The target was the heat shock protein HslJ from Photobacterium, or possibly one domain of it.

Target sequence: MKKRLLAVLALPIILAACANNDSEATKVASEGDLVNNNWVLTQVDSKSLDLPEPFKAPNLELTDGLGANGHSGCNRYFGQAELKDGKLRIEKMGMTMMACPEPAMAMEQTMTKSLSEWSDVSVSGNLMTLTNASHTLTFERNSIK

Starting minibinder sequence: SNHHESEEEREIRIALIDILAELNSIVRQRGGSEELNHLLEEMMEAIFKGDYERALELAITIIEKLAEQ

Every structure and binding outcome here was computed, and none was measured.

Trial 1 made the binder edits Asn24Ser + Glu41Phe, and predicted affinity fell. Asn24, in helix 1, had rested against the target's Phe78 and hydrogen-bonded to its Met95 backbone, while Glu41, in helix 2, only grazed the target's Thr96. The variant had no reliable pose. Serine may have been too short for that bond, or phenylalanine too bulky for its position. The starting design remained the parent sequence, the best design so far and the basis for further edits.

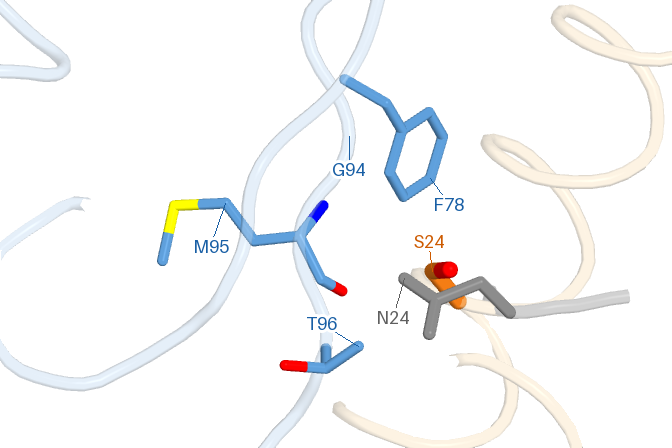
Asn24Ser near the target's Phe78, Met95 and Thr96, with the old side chain in gray, the new one in orange and target residues in blue. Dashes in these pictures mark polar contacts in a single prediction; the text counts only contacts that most of the models share.

Trial 2 tested Phe48Leu, and predicted affinity decreased sharply. The binder's Phe48, in helix 2, had covered the target's strand residues Gly67, Ala68, Asn69 and Phe78. Leucine kept the hydrophobic character but gave no dependable pose, suggesting that this patch needed the broad, flat face of an aromatic ring.

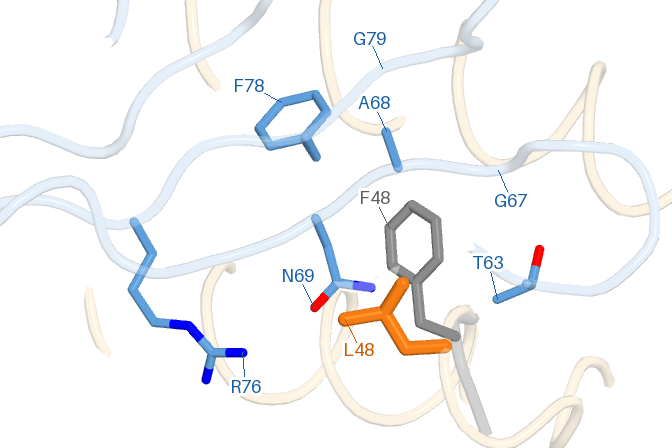
Phe48Leu laid onto the earlier design's pose, near the target's Gly67, Ala68, Asn69 and Phe78.

In trial 3, Ile14Leu raised predicted affinity greatly. Both isoleucine and leucine at this helix 1 position lay against the target's Gln80, so the contacts did not explain the gain. Leucine branches farther from the backbone and generally suits helices better, which may have improved the fit or steadied the helix. The edit was carried into the parent sequence.

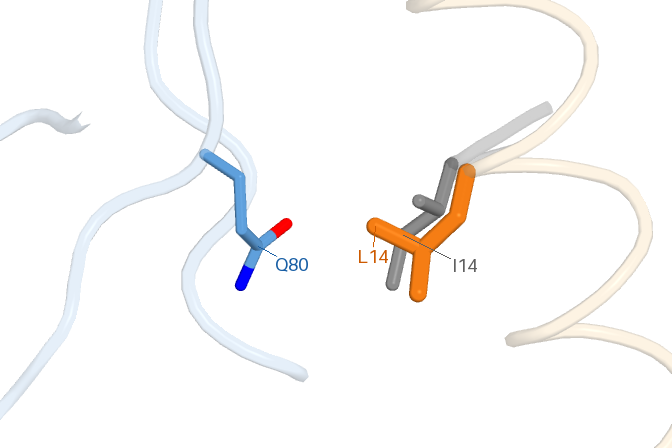
Ile14Leu beside the target's Gln80.

Trial 4 introduced Glu41Trp, which was expected to make a much weaker binder. The binder's Glu41 had only brushed the target's Arg76 and Thr96, yet the tryptophan variant could not be placed with confidence. A large ring may have crowded this edge of the interface, and the edit also removed a negative charge near Arg76.

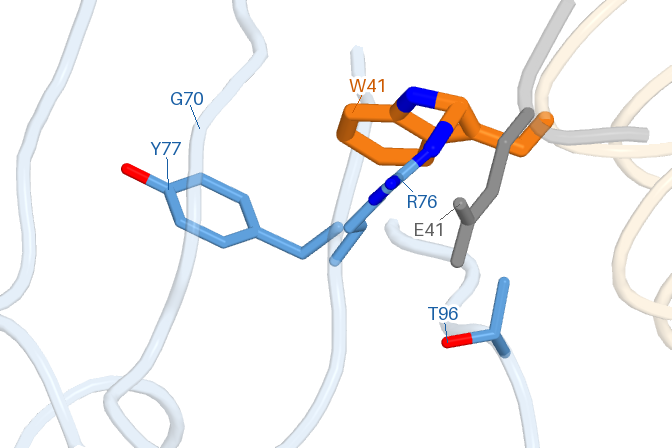
Glu41Trp near the target's Arg76, Tyr77 and Thr96.

With Arg13Glu in trial 5, the predicted effect was strongly negative. From helix 1, Arg13 had hydrogen-bonded to the target's Gly65 backbone and to Gln80. Glutamate is shorter, cannot donate hydrogen bonds as arginine does, and would bring a negative charge toward the target's Asp64. Any of these could account for the lack of a reliable pose.

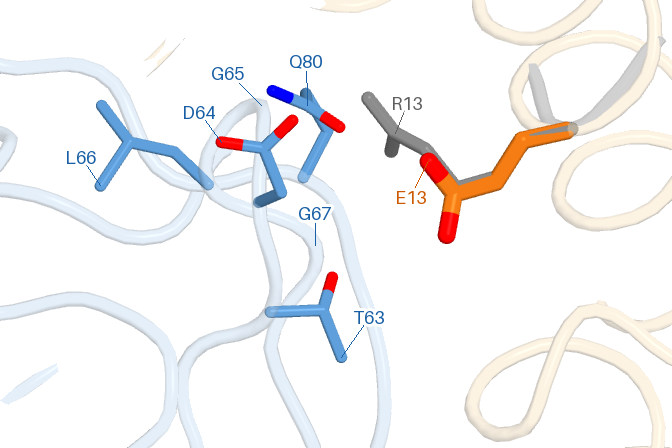
Arg13Glu laid onto the earlier design's pose, near the target's Asp64, Gly65 and Gln80.

Trial 6 combined Arg13Asn + Phe48Pro, and predicted affinity fell steeply. No trustworthy pose emerged. Asparagine probably lacked the reach for Arg13's bonds to the target's Gly65 and Gln80. Proline, which tends to disrupt helices, replaced a ring that in this parent sequence also touched the target's Thr63. Since both positions had suffered under single edits, either change could have been responsible.

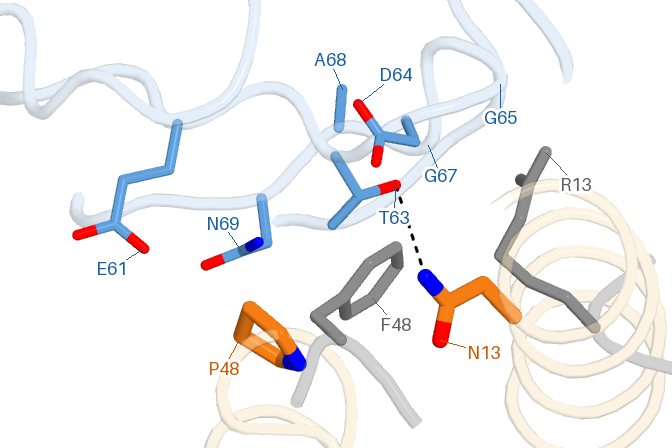
Arg13Asn + Phe48Pro, with the target's Thr63, Asp64, Gly65, Gly67, Ala68 and Asn69.

Trial 7 paired Arg28Asn + Phe48Tyr, and predicted affinity increased. In helix 1, Asn28 kept arginine's hydrogen bond to the target's Met95 backbone and its contact with Met97, but gave up the bond to the Thr96 backbone. Tyr48 retained the ring's packing and added hydrogen bonds to the backbone of the target's Ala68 and Gly79. The new bonds may have helped, as might the shorter, less flexible side chain at position 28, but the trial could not separate them. Both edits entered the parent sequence.

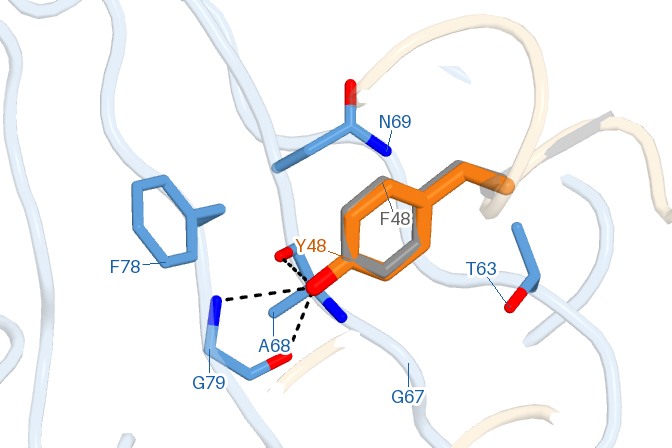
Phe48Tyr among the target's Thr63, Gly67, Ala68, Asn69, Phe78 and Gly79.

Glu5His, in trial 8, brought a large decrease in predicted affinity. Glu5, in the loop before the binder's helix 1, had made a backbone hydrogen bond to the target's Asp64, and the histidine variant had no credible pose. That contact did not readily explain the side-chain preference. Glutamate may have helped set the shape of the loop or the start of the helix.

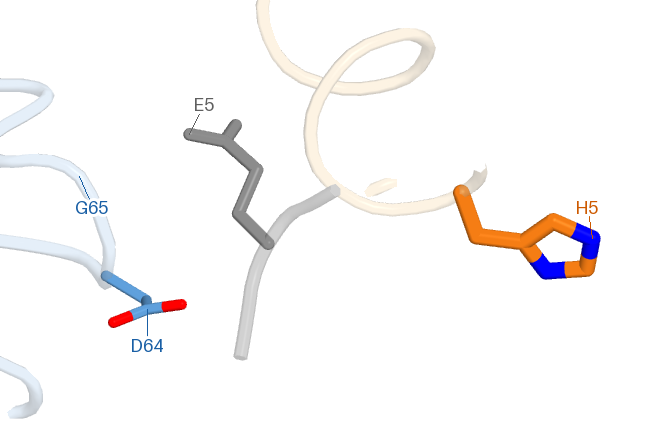
Glu5His laid onto the earlier design's pose, near the target's Asp64 and Gly65.

Trial 9 applied Glu5Gln + Leu14Ser, and the result was expected to be a far weaker binder. The pose was too uncertain to interpret. Glutamine kept roughly the shape of the residue that had met the target's Asp64 but removed its charge, while serine took away most of the nonpolar surface that had covered the target's Gln80. The loss could not be assigned to either edit.

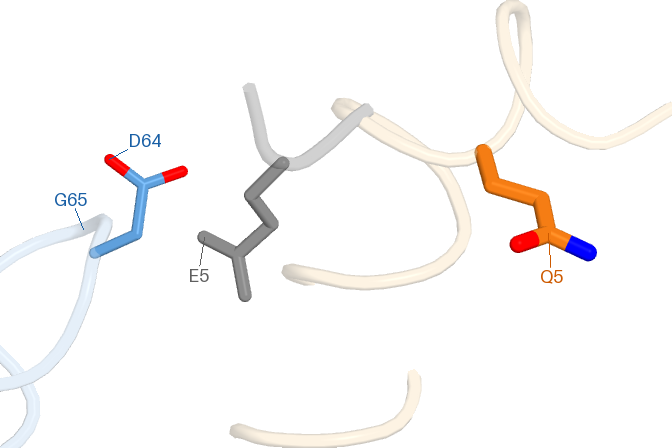
Glu5Gln laid onto the earlier design's pose, beside the target's Asp64 and Gly65.

In trial 10, Ala21Gly + Tyr48Phe had a positive predicted effect. Ala21, in helix 1, had leaned on the target's Phe78, which glycine scarcely reached. The restored Phe48 covered the same target residues as tyrosine, without the bonds to Ala68 and Gly79, so those bonds were evidently dispensable here. Removing the alanine methyl may have let the helix settle more comfortably, though neither edit was isolated. Both were kept in the parent sequence, alongside Leu14 and Asn28.

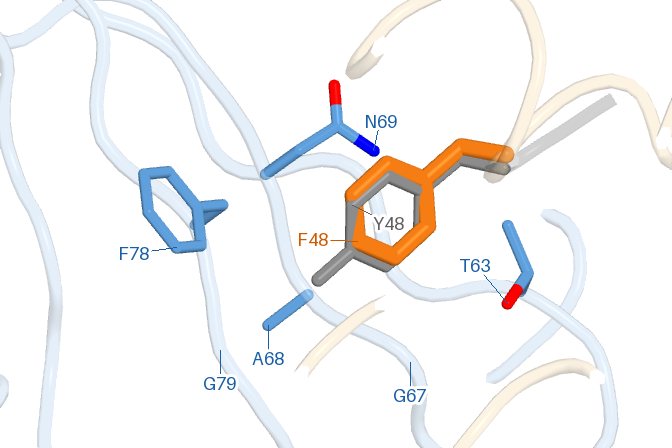
Tyr48Phe among the target's Thr63, Gly67, Ala68, Asn69, Phe78 and Gly79.

Trial 11 tried Leu20Lys, and predicted affinity dropped markedly. Leu20, in helix 1, had provided a hydrophobic contact for the target's Phe78, and no reliable pose remained with lysine. Burying a charged amine beside that ring would probably be costly, and leucine's compact shape may also have mattered.

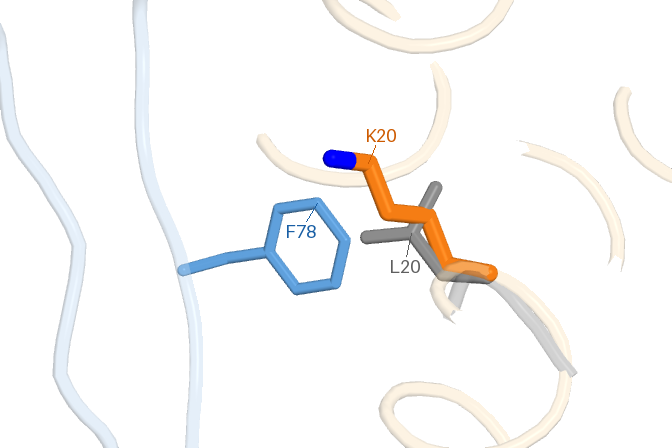
Leu20Lys laid onto the earlier design's pose, beside the target's Phe78.

For Leu14Ile + Leu20Trp in trial 12, the predicted effect was heavily negative. The variant could not be confidently positioned on the target. Restoring isoleucine opposite the target's Gln80 undid the gain of trial 3 and might alone have explained the fall. Tryptophan may also have been too large beside the target's Phe78, but it was not tested separately.

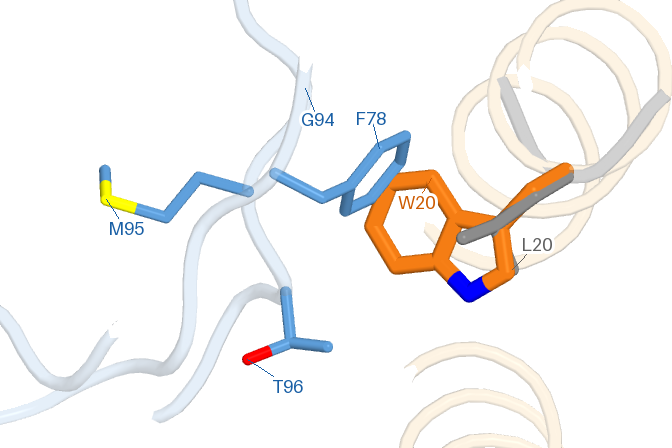
Leu20Trp laid onto the earlier design's pose, near the target's Phe78, Gly94, Met95 and Thr96.

Trial 13 made Leu14Ser + Leu20Tyr, and predicted affinity decreased substantially. Again there was no dependable pose. The edits replaced the leucines facing the target's Gln80 and Phe78, one with a small polar residue and the other with a larger ring. Lost packing and crowding were both plausible causes.

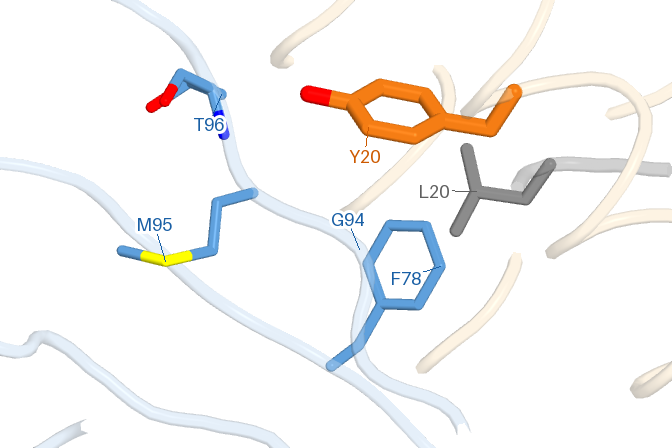
Leu20Tyr near the target's Phe78, Gly94, Met95 and Thr96.

Trial 14 brought together Glu5Gln + Gly21Arg, giving what was expected to be a much weaker binder. Gln5 removed a close approach of like charges with the target's Asp64, but lost the backbone bond and held no stable target contact. Arg21 reached farther than glycine, lying against the target's Phe78 and Lys92 and hydrogen-bonding to the Lys92 backbone. The added contacts did not yield a better design, perhaps because the loop had lost its hold or because arginine brought positive charge near a lysine.

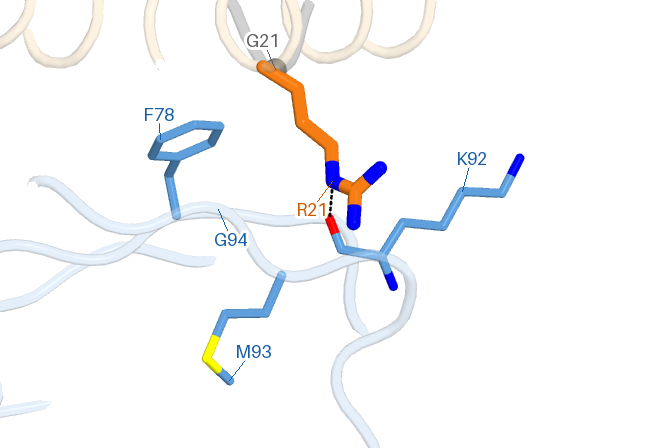
Gly21Arg near the target's Phe78, Lys92, Met93 and Gly94.

With Gly21Met + Asn24Val in trial 15, predicted affinity was essentially unchanged. Met21 spread across the target's Phe78, Lys92 and Met93, while Val24 stayed against Phe78 but could not make asparagine's bond to the Met95 backbone. Elsewhere, the binder's Ile17 gained contact with the target's Phe78, and the binder's Met44 lost contact with the target's Asn69. Gains and losses may have canceled, and position 21 could evidently hold a long side chain in this setting. The parent sequence stayed as it was.

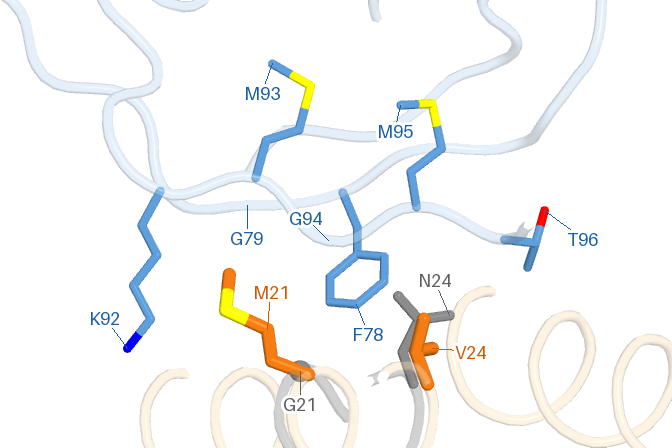
Gly21Met + Asn24Val near the target's Phe78, Lys92, Met93 and Met95.

Trial 16 tested Glu5Thr + Leu14Val, and predicted affinity fell a long way. Thr5 lost the bond to the target's Asp64, and the shorter Val14 only skimmed the target's Gln80. The binder's Arg13 exchanged its bonds to the target's Gly65 and Gln80 for one to the Asp64 backbone, and the binder's Met44 left the target's Asn69. The paired edits therefore seemed to disturb the interface beyond their own positions.

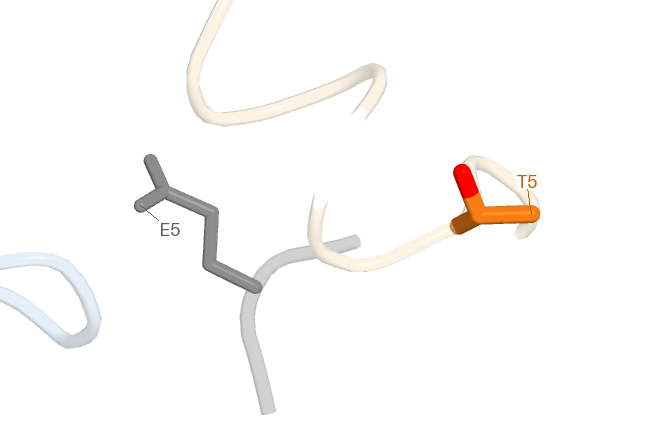
Glu5Thr with the old binder laid onto the new pose, where no target residue was close enough to be drawn.

In trial 17, Arg10Phe had a large negative predicted effect. Arg10, in helix 1, had hydrogen-bonded to the target's Gly65 backbone. Phenylalanine had no side-chain donor and made only glancing contact with the target's Gly65 and Gln80. A salt bridge appeared between the binder's Asp18 and the target's Lys92, but apparently did not compensate.

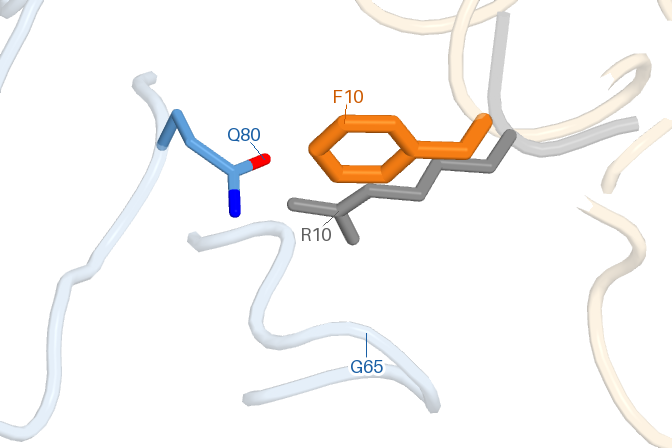
Arg10Phe near the target's Gly65 and Gln80.

The best design overall came from trial 10 and differed from the start by Ile14Leu + Ala21Gly + Arg28Asn. Its modelled interface was confident, and it was expected to be a much stronger binder than the starting design.

Final sequence: SNHHESEEEREIRLALIDILGELNSIVNQRGGSEELNHLLEEMMEAIFKGDYERALELAITIIEKLAEQ

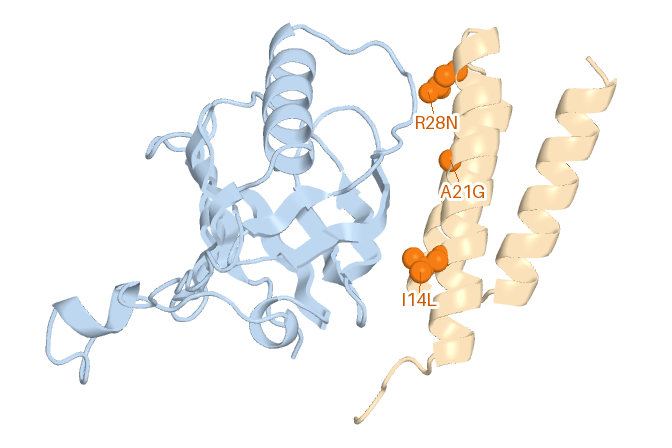
The whole final complex, with the target in pale blue, the binder in pale orange and the side chains that differ from the start as orange spheres.

The predictions favored a binder that surrounded the target's Phe78 with well-fitted, uncharged side chains and hydrogen-bonded to the loops on either side. Binder position 48 called for an aromatic ring, phenylalanine or tyrosine, over the target's Thr63, Gly67, Ala68, Asn69 and Phe78. Leucine was preferred at position 20 against Phe78 and at position 14 against Gln80, where it gave the only gain traceable to a single edit. The binder's Ile17 and Met44 completed this surface but were never varied.

On one side, the predictions favored the long hydrogen-bond donors Arg10 and Arg13 facing the target's Gly65 backbone, with Glu5 retained despite its like charge near the target's Asp64. On the other, the binder's Asn24 and Asn28 bonded to the target's Met95 backbone, although positions 21, 24 and 28 allowed some variation and were only edited in pairs.

The predictions argued against a nonaromatic residue at binder position 48, lysine at 20, tryptophan at 41, and replacing Glu5, Arg10 or Arg13. With less certainty, they also disfavored short side chains at 14 and large rings at 20. Preserving the existing fit appeared to matter more than adding contacts near the target's Lys92.